# Shaping a nanobody against a CinA domain

A lone tryptophan is the bulkiest residue in a site built mostly from strands and helices on the target, a CinA C-terminal domain-containing protein from Actinomycetes. Every structure and outcome here is a computed prediction, untested by experiment.

Target: MLATKVVQQLSSRGETLAFCESLSAGLASATIAQVPGASAVLRGGLITYATDLKVALAHVPQELVDEYGVVSPETAVAMAKGTRWVCDATWAVSLTGVAGPDSQEGHPVGEVFIACAGPDGVGVIRAQHPNGQELLHGDRNEIRTQAVDRALELLLNCL

Starting nanobody: EVQLLESGGGEVQPGGSLRLSCAASGFTFSDYAMSWYRQAPGKQREWVSTITDSGRTYYAESVKGRFTISRDNAKNTLYLQMSSLRAEDTAVYYCAKGLGPFVINFLNLYDYWGQGTLVTVKP

Numbering runs sequentially along each chain, not by an antibody scheme. The binder makes most of its contacts through its CDR3 loop, with a few from CDR2. All changes are in the binder, and each variant is compared with the reference, the best design so far.

## 1. R56H+F102M+N108H

Problem: What happens when R56H+F102M+N108H alters both loops?

Solution: The variant ranks lower than the start. In the reference, R56 forms a salt bridge with target E74, F102 rests against target P73, F113, I125 and R126, and N108 hydrogen-bonds to the target backbone. The variant cannot be placed reliably, so its contacts are unknown.

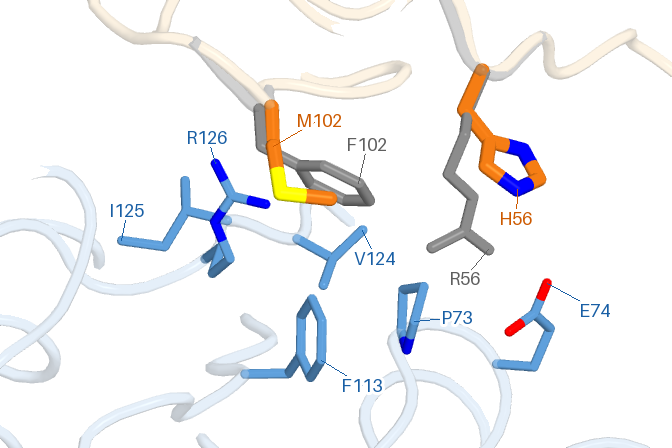
F102M and R56H laid onto the earlier pose near target P73, E74 and F113, with old side chains gray, new ones orange and target residues blue. In every panel, a dashed line is a polar contact in that particular model; the text follows the consensus of the predictions, so the two can differ.

## 2. T52V

Problem: Does replacing a hydroxyl with a methyl, T52V, matter?

Solution: It is predicted to improve binding and becomes the reference. Neither residue touches the target steadily, so the effect is presumably indirect. Elsewhere, D53 gains a salt bridge with target R126, while V103 and F106 gain contact with target I125 and C116, respectively.

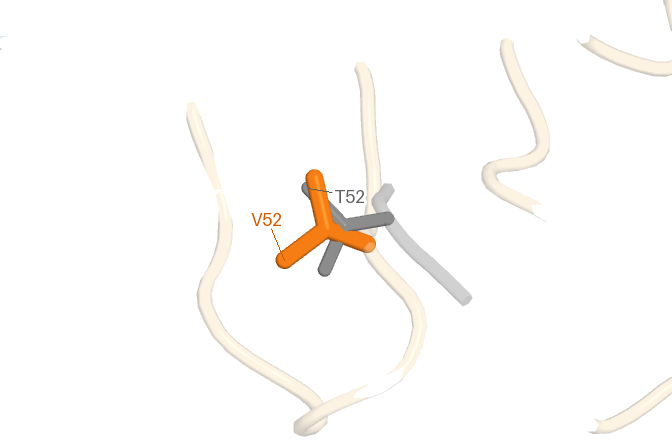
T52V, with no target residue close enough to draw.

## 3. G100H+F106D+L109F

Problem: How does CDR3 respond to G100H+F106D+L109F?

Solution: The variant comes out far behind in the prediction, with no dependable pose. G100 had grazed target Q128, L109 had touched target L154, and F106 had covered target C116, G121, V122, G123 and C158. Aspartate probably suits that uncharged patch poorly, though either enlarged neighbour could also interfere.

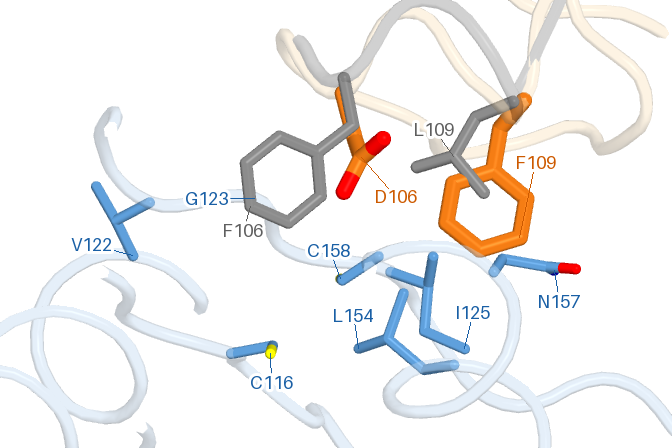
F106D and L109F laid onto the earlier pose beside target C116, L154 and C158.

## 4. I104L

Problem: What does moving a side-chain branch, I104L, do?

Solution: The ranking is about level, and the reference stays. Both residues lie against target V124 and share a backbone hydrogen bond with it, which needs no particular branching. V103 loses contact with target I125 at little apparent cost.

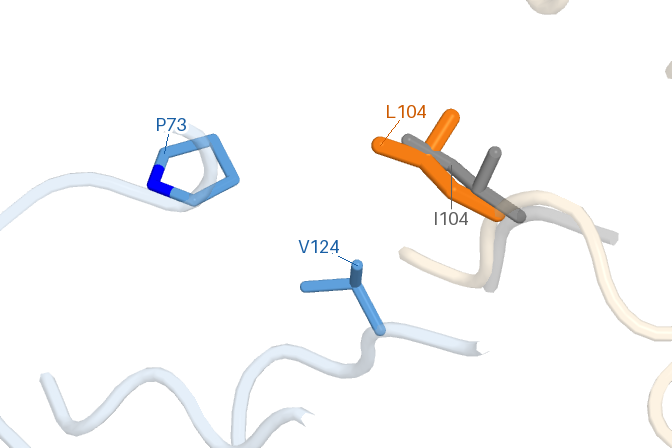
I104L beside target P73 and V124.

## 5. F106T+N108T

Problem: How do two threonines, F106T+N108T, fare?

Solution: They rank higher, and both carry forward. T106 gives up most of the ring's contacts but still touches target C158 and hydrogen-bonds to the backbone of G123. T108 keeps the bond to target N157's backbone and adds packing there. Either change could supply the gain.

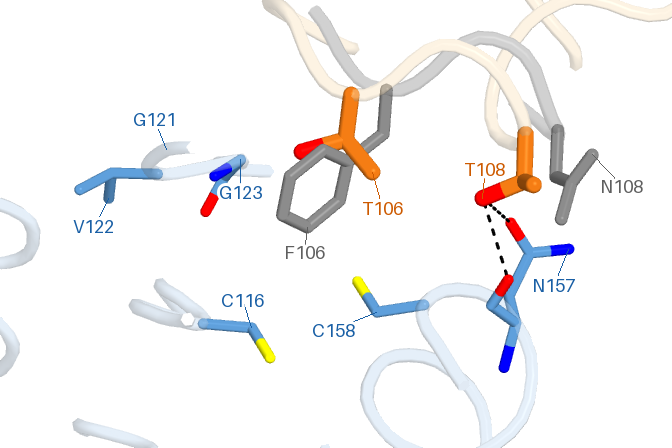
F106T and N108T near target G123, N157 and C158.

## 6. D53W+F102D+N105Y

Problem: What follows when D53W+F102D+N105Y redistributes rings and charge?

Solution: Binding is predicted to be greatly impaired, and no trustworthy pose emerges. The changes remove D53's charge, which paired with target R126, and N105's amide, which bonded to target V122's backbone. They also put an acid where F102 met a largely nonpolar surface. Any of these could hurt.

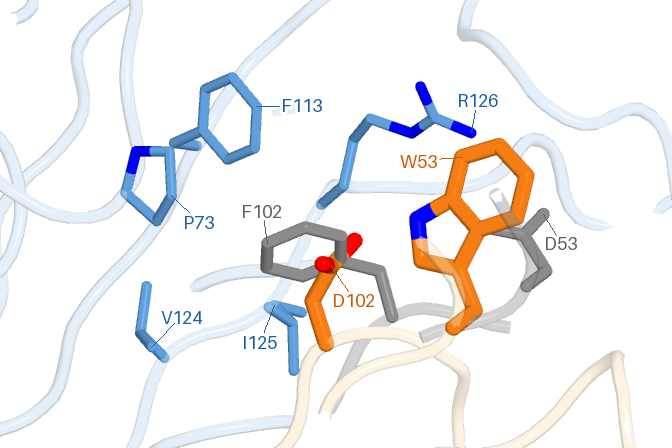
F102D and D53W with target P73, F113 and R126.

## 7. F102Y+V103A+N105L

Problem: And F102Y+V103A+N105L, which keeps a ring at 102?

Solution: This ranks far lower, with its placement uncertain. Tyrosine adds a hydroxyl to the ring that met target F113, alanine shortens the side chain that touched target I125, and leucine cannot make N105's side-chain hydrogen bond. Their effects cannot be separated.

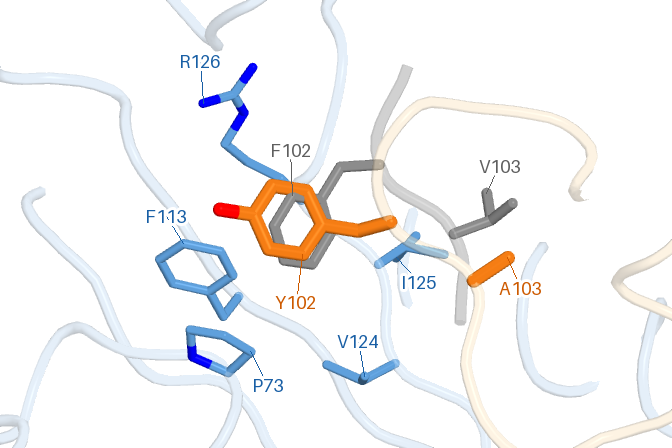
F102Y and V103A with target F113 and I125.

## 8. R56L+F102I

Problem: What do two aliphatic replacements, R56L+F102I, bring?

Solution: The prediction puts them far behind. L56 loses the salt bridge to target E74, and the binder shifts. I102 leaves target F113, I125 and R126 for E74, V77 and V124, keeping P73, and its backbone bond moves from R126 to V124. Binder D53 ends up near the like-charged target E74. The loop appears to slip along the strand.

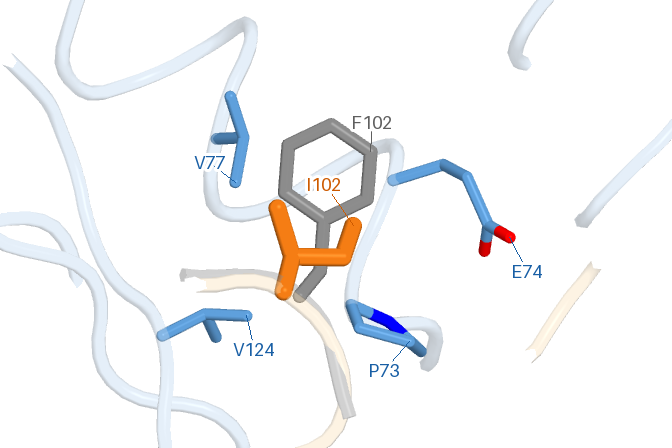
F102I, with the old binder laid onto the new pose, near target P73, E74, V77 and V124.

## 9. V103W+N105S+T106V

Problem: Where does V103W+N105S+T106V land?

Solution: It lands far lower in the ranking, without a reliable pose. Valine lacks the hydroxyl with which T106 bonded to target G123, and serine may not reach target V122 as N105 did. Tryptophan might also crowd V103's place on target I125.

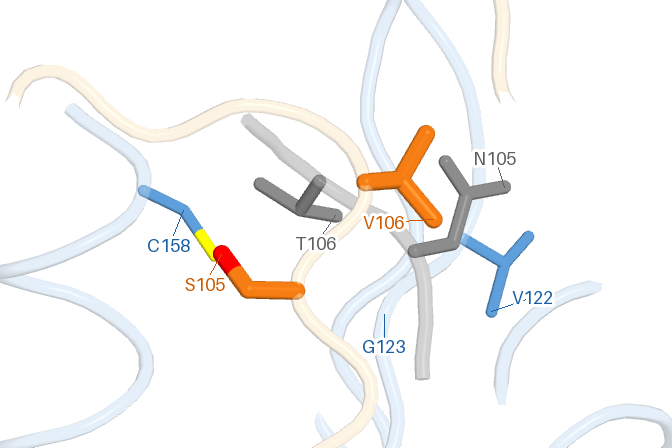
T106V and N105S laid onto the earlier pose beside target V122, G123 and C158.

## 10. I104Y+N105G+T106F

Problem: What about two rings flanking a glycine, I104Y+N105G+T106F?

Solution: This comes out far ahead in the prediction and becomes the reference. Y104 keeps the packing and backbone bond with target V124 and also reaches P73. G105 loses asparagine's bond to target V122, but F106 now pairs with that backbone and again covers the patch between target C116 and C158.

Glycine may let the loop seat both rings, although no change is isolated. The gain comes despite losing R56's salt bridge and the contacts of F102 and L109 with target I125.

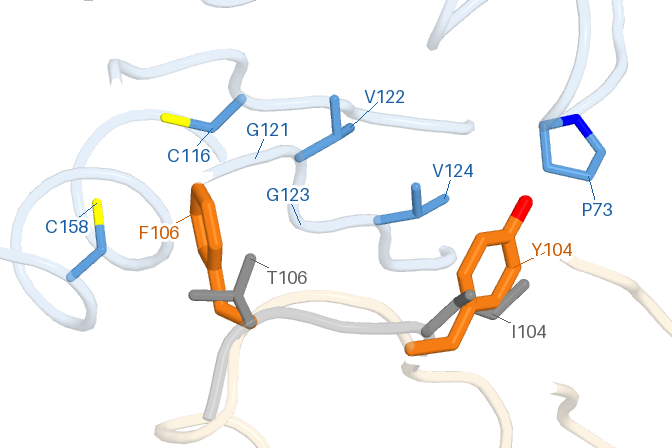
T106F and I104Y with target P73, C116, V122, V124 and C158.

## 11. F102V+F106L+T108N

Problem: How does F102V+F106L+T108N compare?

Solution: It is predicted to impair binding sharply. V102 retains target R126 but loses P73 and F113. L106 loses target C116 and the backbone bond to V122, and N108 bonds less extensively with target N157. Smaller side chains probably fill the site less well, and the return of R56's salt bridge does not compensate.

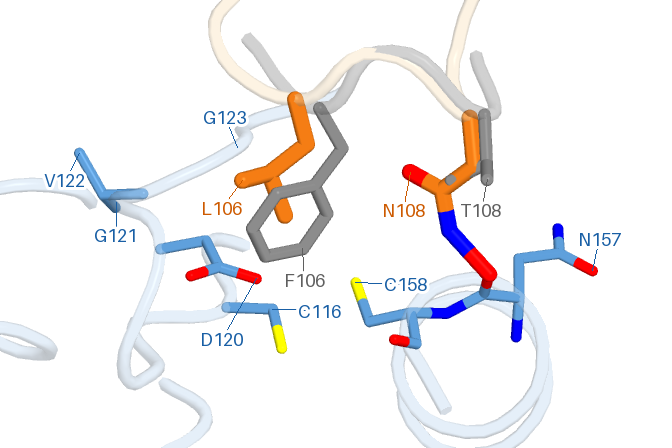
F106L and T108N near target C116, V122 and N157.

## 12. Y58K+Y104W

Problem: What if two tyrosines are replaced, as in Y58K+Y104W?

Solution: The variant ranks far lower, and its pose is unresolved. Y58 had leaned on target P73 and E74, and Y104 on target P73 and V124. Lysine offers the proline no flat face, and tryptophan may be too large, but both explanations are conjecture.

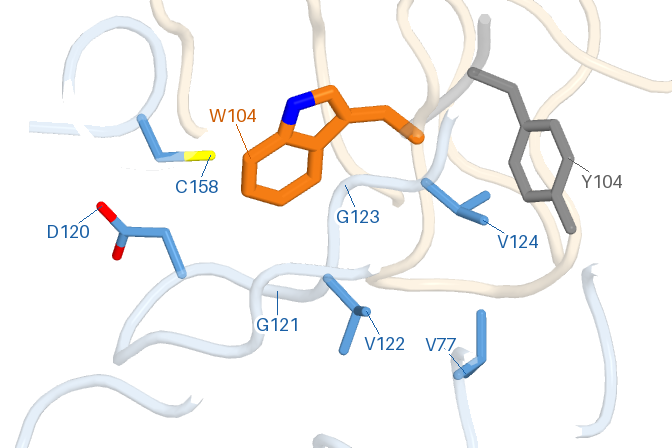
Y104W with target V77, V122 and V124.

## 13. P101Y

Problem: What does P101Y do on its own?

Solution: Predicted binding suffers greatly. P101 touched target Q128, whereas Y101 lies against target P73, I125 and R126. Further along, T108 stops packing against target N157. The contacts alone do not explain so large a drop; proline's rigidity may help shape the loop.

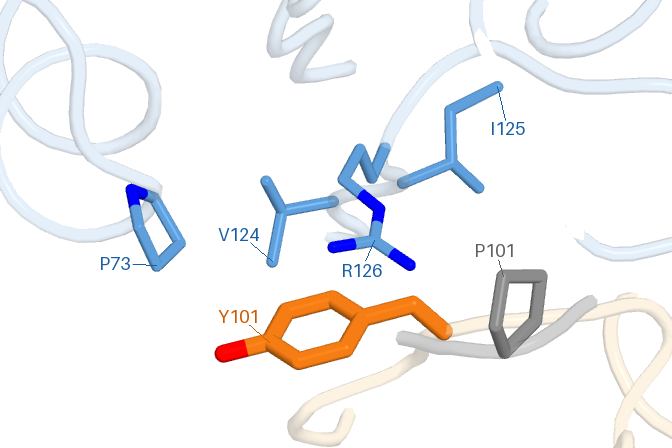
P101Y, with the old binder laid onto the new pose, near target P73, I125 and R126.

## 14. F102M+F106W+L109F

Problem: How do a flexible chain and two large rings, F102M+F106W+L109F, perform?

Solution: They fall far behind in the prediction. W106 spreads to target W91, A117, G118 and D120, and F109 adds target V124 and I125. However, M102 loses target F113, Y104 leaves target P73, and T108 loses part of its hold on target N157. The added bulk may unsettle the rest of the loop.

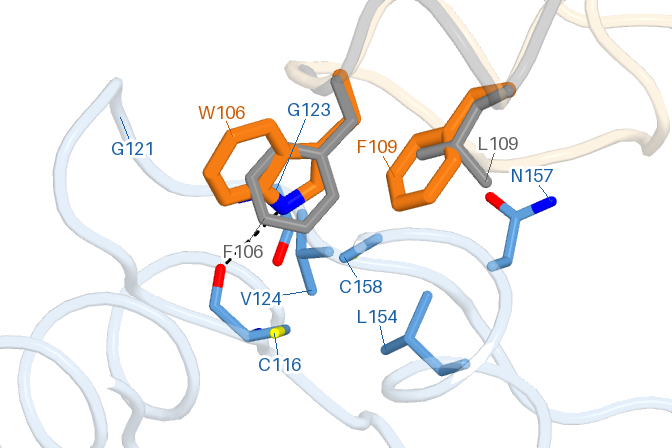
F106W and L109F with target C116, V124, L154 and C158.

## 15. D53P+V103I

Problem: What comes of D53P+V103I?

Solution: A much lower ranking results. P53 removes a like charge near target E134, but the binder shifts. I103 extends from target I125 to P73, F113 and V124, while F102 loses target P73, F113 and its R126 backbone bond and meets L154. Isoleucine seems to take the ring's place, though either change could cause the shift.

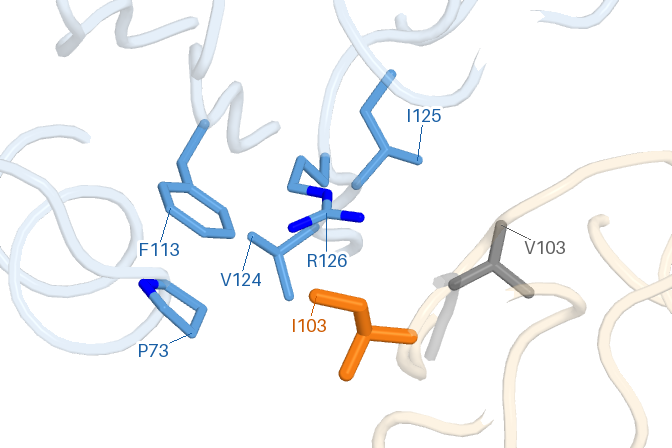
V103I among target P73, F113, V124 and I125.

## 16. Y104I+T108N

Problem: What happens when Y104I+T108N restores two starting residues?

Solution: The variant ranks lower. I104 keeps target V124 but misses P73, and N108 retains only a bond to target N157's backbone. F106 also loses its backbone bond to target V122, suggesting that Y104, T108 or both help align the loop.

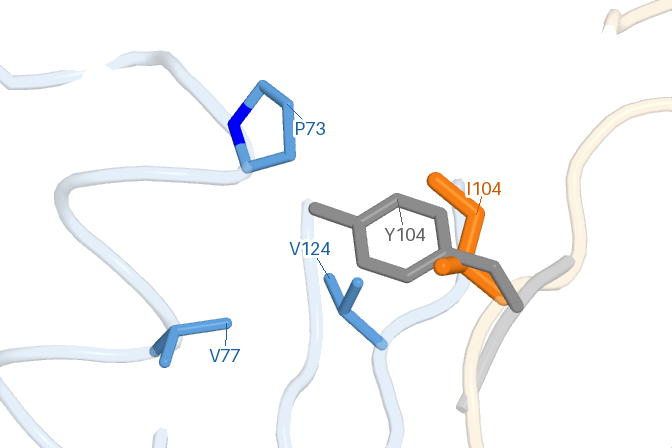
Y104I near target P73, V77 and V124.

## What this target wants

The best design is variant 10, which carries T52V+I104Y+N105G+N108T relative to the start. It ranks far above the start, with a confidently predicted interface.

Final nanobody: EVQLLESGGGEVQPGGSLRLSCAASGFTFSDYAMSWYRQAPGKQREWVSTIVDSGRTYYAESVKGRFTISRDNAKNTLYLQMSSLRAEDTAVYYCAKGLGPFVYGFLTLYDYWGQGTLVTVKP

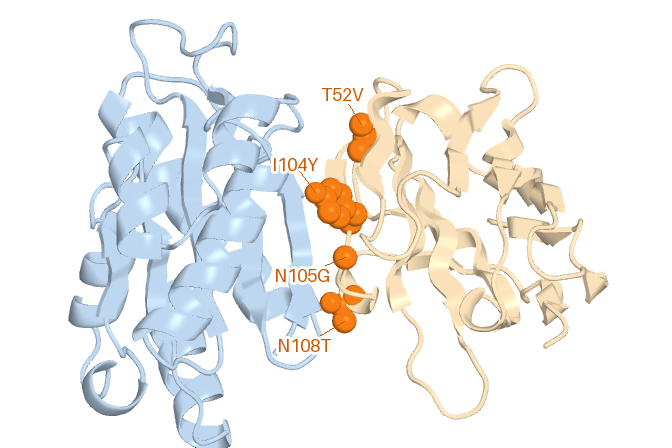
The final complex, with the target pale blue, the binder pale orange and side chains that differ from the start as orange spheres.

The predictions favor a CDR3 that pairs with the target strand, with the backbones of binder positions 102, 104 and 106 bonded to target R126, V124 and V122. The preferred side chains are phenylalanine at 102 against target P73 and F113, tyrosine at 104 reaching target P73, and phenylalanine at 106 over target C116 and C158, although threonine there also appears in an improved variant.

Around these, the favored binder has proline at 101, glycine at 105, threonine at 108 bonding to target N157, and modest nonpolar side chains at 103 and 109. In CDR2, Y58 lies on target P73 and E74, and V52 seems to help indirectly. R56's salt bridge appears dispensable.

The predictions argue against tyrosine at 101 and, with less certainty because the changes come in groups, against replacing F102, putting acids on the nonpolar patches, or using tryptophan at 103, 104 or 106. They favor keeping the loop aligned with the strand over simply touching more of the target.